Designing a minibinder against a RimI-like acetylase

The target is a ribosomal protein S18 acetylase RimI-like enzyme from Actinomycetes, possibly a single domain of it.

Target sequence: MPVTVRPRTQLDLDECARLLVEVHERDGYPVEGVADPVSWLTPTTLVRAWAAELTGSVVGHALVTRPTPSDDAATMWIEHGSGVEADLLVFGRLFVGSAGRNQGVGTLLVHTAMTYAKAQGKTLVLDVMEKDQAAIRLYERLGWRNIGSAVHRFGDNQQTTAQCYVAPS

Starting binder sequence: NLPPEELKTAIAEKEQEARDQWLIIRTFYKALIEYATEEERQESAAEYNALFVKERRLEAQLAELRAQ

Modelled complex:
Amino acid sequence: MPVTVRPRTQLDLDECARLLVEVHERDGYPVEGVADPVSWLTPTTLVRAWAAELTGSVVGHALVTRPTPSDDAATMWIEHGSGVEADLLVFGRLFVGSAGRNQGVGTLLVHTAMTYAKAQGKTLVLDVMEKDQAAIRLYERLGWRNIGSAVHRFGDNQQTTAQCYVAPS
Amino acid sequence: NLPPEELKTAIAEKEQEARDQWLIIRTFYKALIEYATEEERQESAAEYNALFVKERRLEAQLAELRAQ
Repeated sequence: MPVTVRPRTQLDLDECARLLVEVHERDGYPVEGVADPVSWLTPTTLVRAWAAELTGSVVGHALVTRPTPSDDAATMWIEHGSGVEADLLVFGRLFVGSAGRNQGVGTLLVHTAMTYAKAQGKTLVLDVMEKDQAAIRLYERLGWRNIGSAVHRFGDNQQTTAQCYVAPS
Repeated sequence: NLPPEELKTAIAEKEQEARDQWLIIRTFYKALIEYATEEERQESAAEYNALFVKERRLEAQLAELRAQ
């Protein structure tokens, strides 16, 4: 049976949280850890979330939020003079478990969010860690445009570069 | 309701006010993350929250103009 994407429900949260922990153990995502996975999946700025399903099991997840001050792409877009906070959605919390690999789950989740944002009349942006070259290639293949980069500092001597993208109109 | 050219100008001016306010918030946020202790963040919370109240008011005013 093919992978399907559907809105995430309250009943999905425990399964999504377990999937997130699996992904973190394997890949180190998210870099800030998973001390409270359900809270991480339910930010106060949440607008819409999706689950990808294969054979009755959740194998992937993504969501969109309103911008927060921590969202580099949203701030860059506003600095460019192209919109205000209300015009924007931020894509993120994209993860795919081992059972969903090589099934196009990431592409389907990204495309679902792009379609949603367009239907809402919103500009969709994201931040992606520079080291995540697979995700960057996916976004660029889907027509996303780089709008700049930002340095994130954490810990005493740790920093990473995020690349900032806007979805095609 | 405003005449069309006055409305266009009012929308553009309100958009710029909202953008400027967001950038003030971002600057304050960066200072809190990069330099403040937990105690200093707690002491600054009311001031930080007031910046958001103003931004939300500007966005609401913009929405009213756009709905004309």

All structures here, and all verdicts on whether a swap strengthens, weakens or maintains binding, come from computation rather than measurement.

Trial 1. Problem: What does R19K, in the first helix of the starting binder, do? Solution: Computed binding goes down sharply. R19 lies against target I78, G81 and G83, whereas lysine reaches only I78, touching it and hydrogen bonding to its backbone. Binder E59 and L62 also lose hold of the target's V84–E85 stretch. Since the charge is unchanged, arginine's longer reach and flat tip probably matter here. The starting design remains the running best.

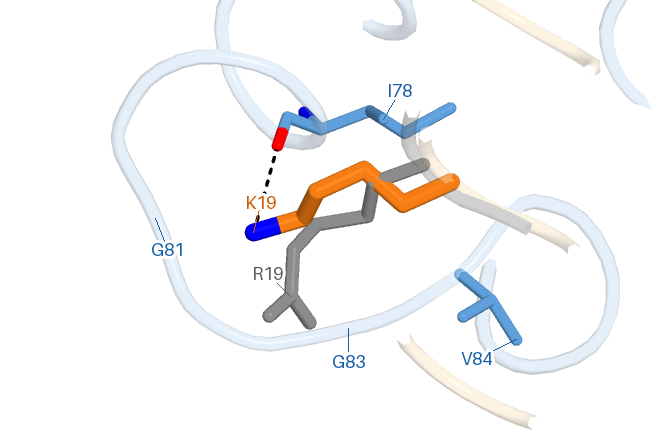
R19K beside target I78, G81, G83 and V84, with the old side chain gray, the new one orange and target residues blue. Here and below, any dashes link polar atoms that lie close in one sampled model; a bond that most other predictions lack is treated as absent in the text.

Trial 2. Problem: How does the binder fare with E15N/R19Q, both in the first helix? Solution: It comes out far behind in the prediction. Glutamine keeps arginine's partners and adds a hydrogen bond to the backbone of target G83. However, the shorter N15 only grazes target V84, and binder A18 loses that valine. Poorer coverage of V84 may contribute, but the two swaps cannot be judged separately.

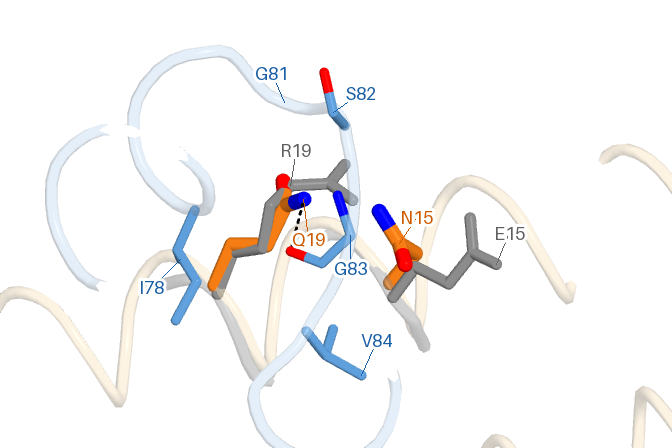
E15N/R19Q with target I78, G81, S82, G83 and V84.

Trial 3. Problem: What happens with aliphatic side chains at two first-helix positions, R19I/I25L? Solution: The pair is predicted to be very damaging. In the running best, R19 spans target I78, G81 and G83, and I25 meets target P69. The variant cannot be placed reliably, so its contacts are unknown. A short, branched isoleucine may lack arginine's reach, though I25L could share the blame.

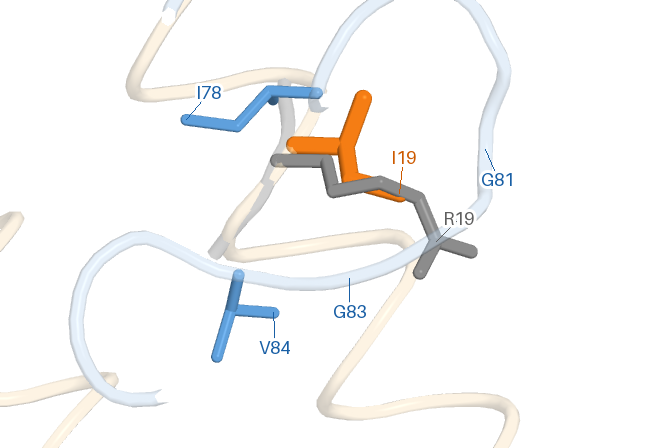
R19I near target I78, G81, G83 and V84, with the variant overlaid on the earlier design's pose.

Trial 4. Problem: What is the effect of L32Y/Y35M, in the first helix and the loop after it? Solution: Computed binding goes up. Neither old residue makes lasting contact with the target, nor does Y32, but M35 reaches target R153 and N157. Binder E59 also shifts from target V84 toward E85. Flexible methionine may settle against this additional patch more readily than tyrosine, although neither swap is tested alone. Both are carried into the new running best.

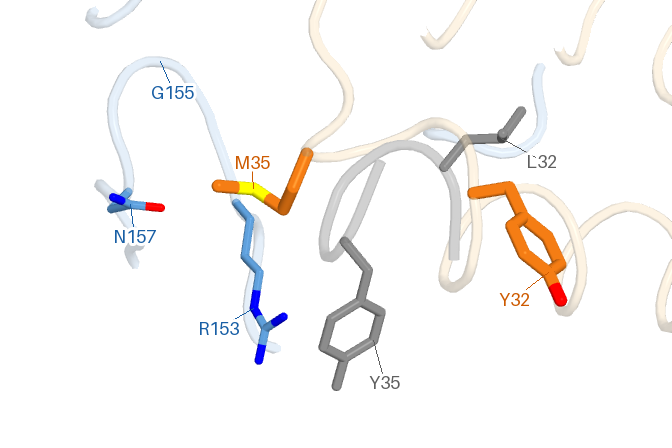
L32Y/Y35M with target R153, G155 and N157, the old binder overlaid on the new pose.

Trial 5. Problem: Does trimming a first-helix side chain with I25V matter? Solution: The variant comes out behind the running best in the prediction. Both residues touch target P69, and binder E59 even regains target V84, so the contacts do not explain the drop. Valine, one carbon smaller, may cover the proline ring less fully. I25 stays.

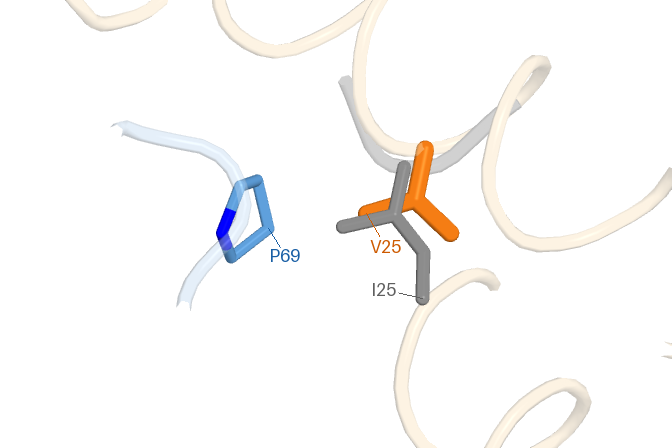
I25V next to target P69.

Trial 6. Problem: What follows from Y48L in the second helix? Solution: This swap is predicted to be damaging. Y48 only brushes target P69, and leucine has no persistent target partner. Elsewhere, binder M35 loses target R153 and binder E59 loses its side-chain contact with target E85. These distant changes suggest that the tyrosine helps position the binder's helices despite its marginal direct contact.

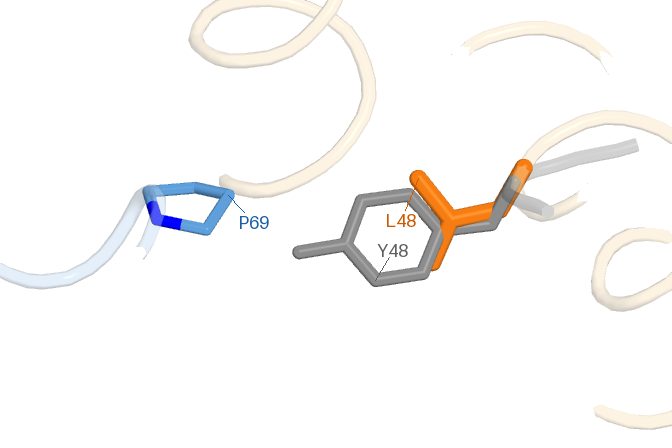
Y48L near target P69.

Trial 7. Problem: How does the second-helix pair Y48E/R66V compare with the running best? Solution: Computed binding falls steeply. Neither new residue engages the target. The light touch of Y48 on target P69 disappears, as does the salt bridge from R66 to target D87, and binder E59 again slips from target E85. Losing a charge pair is a plausible cost, but replacing Y48 hurts in trial 6, so the salt bridge's share is unknown.

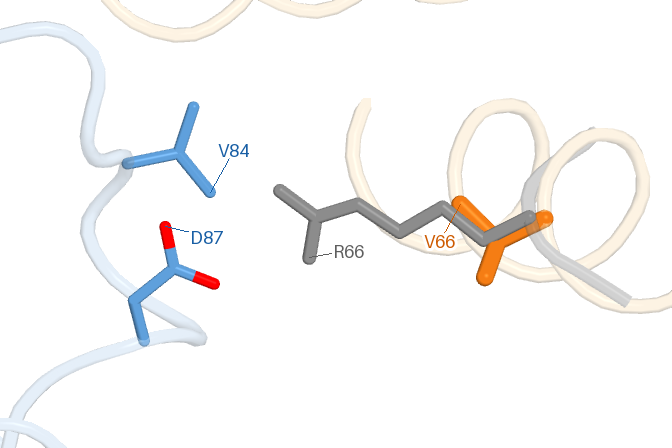
R66V with target V84 and D87.

Trial 8. Problem: What if an arginine in each helix becomes tyrosine, R19Y/R66Y? Solution: The design lands far behind in the prediction. No dependable binding arrangement emerges, so the tyrosines' contacts cannot be read. The swaps remove both the arginine lying over target I78, G81 and G83 and the one paired with target D87. Neutral tyrosine cannot form that salt bridge and may be too rigid at position 19; either could matter.

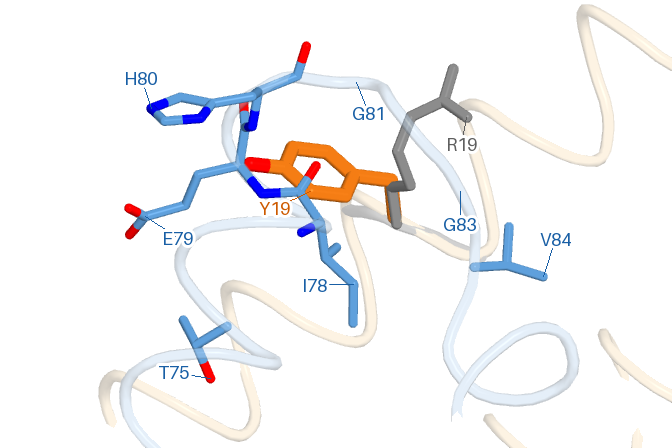
R19Y amid target T75, I78, E79, G81, G83 and V84, with the variant overlaid on the earlier design's pose.

Trial 9. Problem: What does Y29P/E59Y, with one swap in each helix, do? Solution: It is predicted to be severely damaging. In the running best, Y29 rests against target P69 and S70, while E59 touches target E85 and A86. The variant's position on the target is uncertain. Proline lacks the backbone hydrogen that a helix needs and may distort the first helix, but this pair reveals little about E59Y itself.

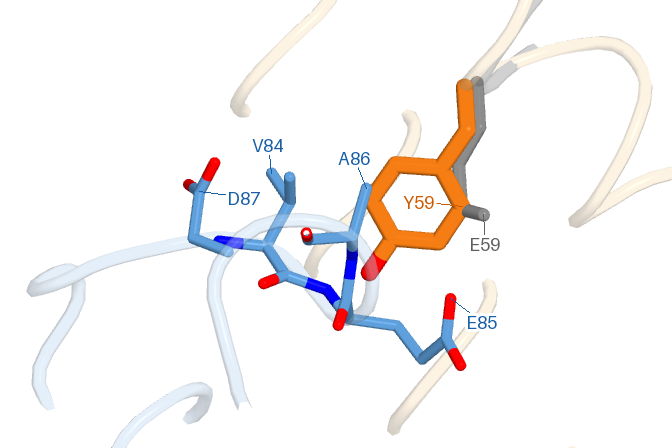
E59Y near target V84, E85, A86 and D87, with the variant overlaid on the earlier design's pose.

Trial 10. Problem: How does E59L in the second helix fare? Solution: It comes out ahead in the prediction. E59 hydrogen bonds to the backbone of target A86, but also holds a negative charge close to target E85. Leucine gives up that bond and nestles against target V84 and A86. Relief from repulsion and a good nonpolar fit probably outweigh the lost bond. L59 joins Y32 and M35 in the running best.

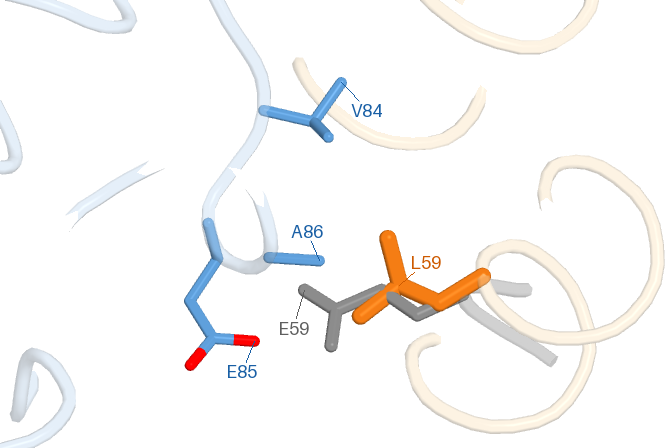
E59L with target V84, E85 and A86.

Trial 11. Problem: What happens when the same position takes an aromatic ring, L59Y? Solution: Computed binding goes down. Tyrosine keeps target V84 and A86 and adds contact with E85, including a hydrogen bond to its backbone. Yet binder A18 and L62 both lose V84. The larger ring seems to gain its own contacts at the expense of its neighbors', and L59 is retained.

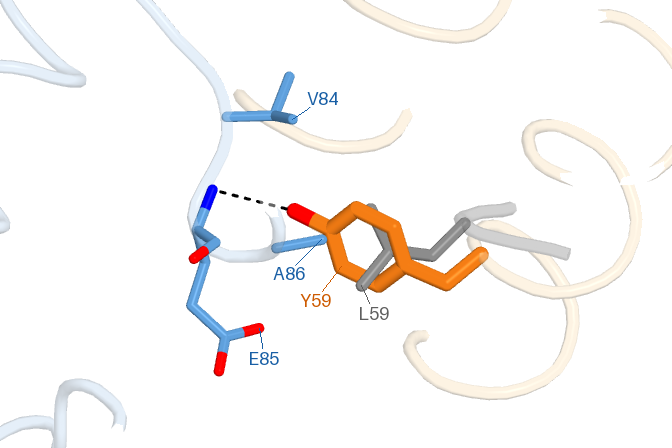
L59Y with target V84, E85 and A86.

Trial 12. Problem: What is the result of R19Q/E55P, which alters both helices? Solution: The prediction puts it far behind the running best. R19 now covers target V84 as well as I78, G81 and G83, and E55 sits near the like-charged target E85. The variant has no trustworthy placement. Any relief from repulsion is plausibly overwhelmed by a proline inside the second helix, the loss of R19, or both.

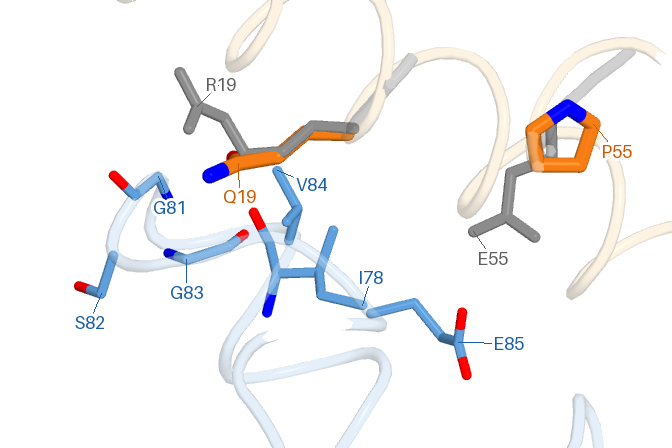
R19Q/E55P with target I78, G81, G83, V84 and E85, the variant overlaid on the earlier design's pose.

Trial 13. Problem: How does a smaller aromatic in the first helix, W22Y, compare? Solution: The swap is predicted to be damaging. W22 lies across target P67, T68, P69, I78 and E85 and hydrogen bonds to T75. Tyrosine keeps I78, E85 and a bond to T75, and adds a bond to the T68 backbone, but loses both prolines. Binder L59 also parts from target V84 and A86. Hydrogen bonding apparently cannot replace the breadth of tryptophan's double ring.

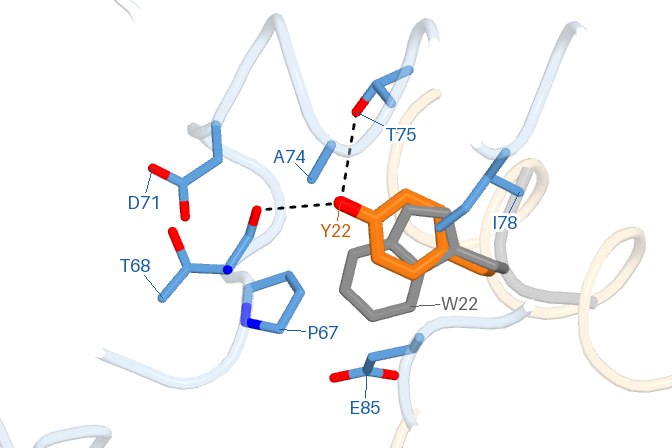
W22Y among target P67, T68, T75, I78 and E85.

Trial 14. Problem: And what does a flexible, nonpolar side chain do there, W22M? Solution: Computed binding drops by a large margin. Of tryptophan's partners, methionine retains only target I78, and the hydrogen bond to target T75 is gone. Binder L59 again loses target V84 and A86. Together with the milder result for tyrosine, this suggests that the site wants a broad ring with a hydrogen-bonding group.

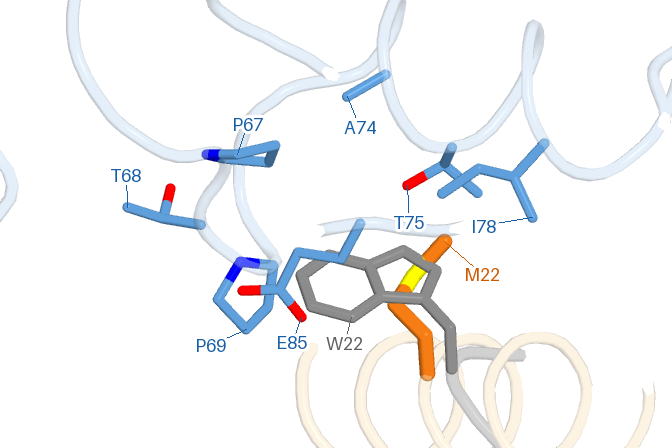
W22M among target P67, T68, P69, T75, I78 and E85.

Trial 15. Problem: What if the binder carries a tryptophan in the second helix instead, through W22M/Y48W? Solution: This combination comes out far behind in the prediction. It cannot be positioned on the target with any certainty. W22M alone is already very costly, and a larger ring at position 48, where tyrosine merely skims target P69, does not compensate. The separate effect of Y48W remains unknown.

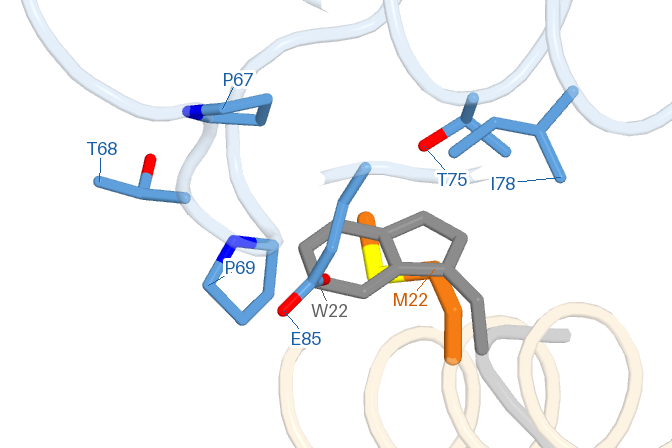
W22M from the W22M/Y48W variant, with target P67, T68, P69, T75, I78 and E85.

Trial 16. Problem: How do polar replacements in both helices, Y29E/F52H, fare? Solution: They are predicted to be highly damaging. Both still touch target P69, and E29 keeps target S70 and hydrogen bonds to its backbone. Binder R26 and L59 gain contact with target P69 and E85 respectively, while binder R19 loses target V84 and L59 loses target A86. The proline probably prefers less polar neighbors, and E29 brings negative charge toward an acidic loop, but neither swap is isolated.

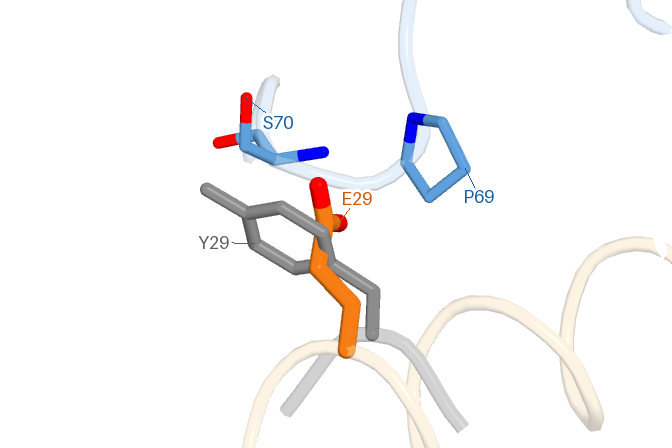
Y29E with target P69 and S70.

The best design overall is that of trial 10, carrying L32Y/Y35M/E59L. It comes out far ahead of the starting binder in the prediction, with a confidently modelled interface.

Final binder sequence: NLPPEELKTAIAEKEQEARDQWLIIRTFYKAYIEMATEEERQESAAEYNALFVKERRLLAQLAELRAQ

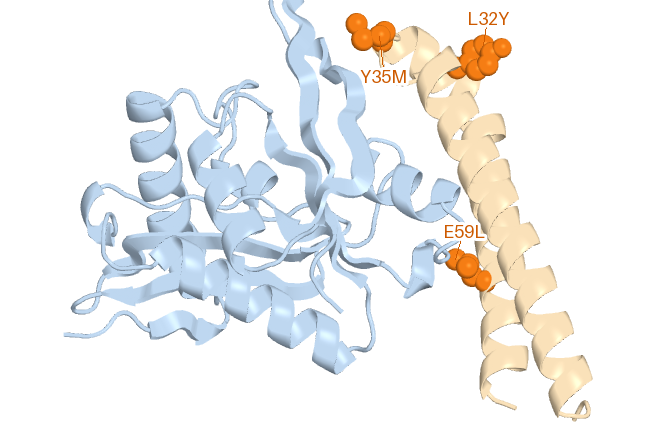
The whole final complex, with the target pale blue, the binder pale orange and side chains that differ from the start as orange spheres.

On this target, the predictions favor a binder that covers the stretch from P67 to D87. Tryptophan at binder position 22 bridges the target's P67–P69 loop and its T75 and I78, and arginine at 19 lies over target I78, G81, G83 and V84. Target P69 is best surrounded by sizable nonpolar or aromatic side chains, here I25, Y29 and F52, with Y48 probably supporting them. Leucine is the preferred residue tried at 59, fitting target V84 and A86 while leaving room for binder A18 and L62.

Binder R26 and R66 form salt bridges with target D72 and D87, though neither is tested alone. Y32 and M35 are favored as a pair, but the reason is uncertain, since M35's contact with target R153 and N157 is not a steady feature of the final model.

The predictions argue against smaller side chains at binder positions 22, 25 and 48, against replacing R19 even with lysine, and against an acid or a bulky ring at 59. Helix prolines and polar replacements around target P69 also look unfavorable, although they appear only in paired swaps. A new hydrogen bond is not enough to raise computed binding in any variant that also loosens the fit around target P69 or V84.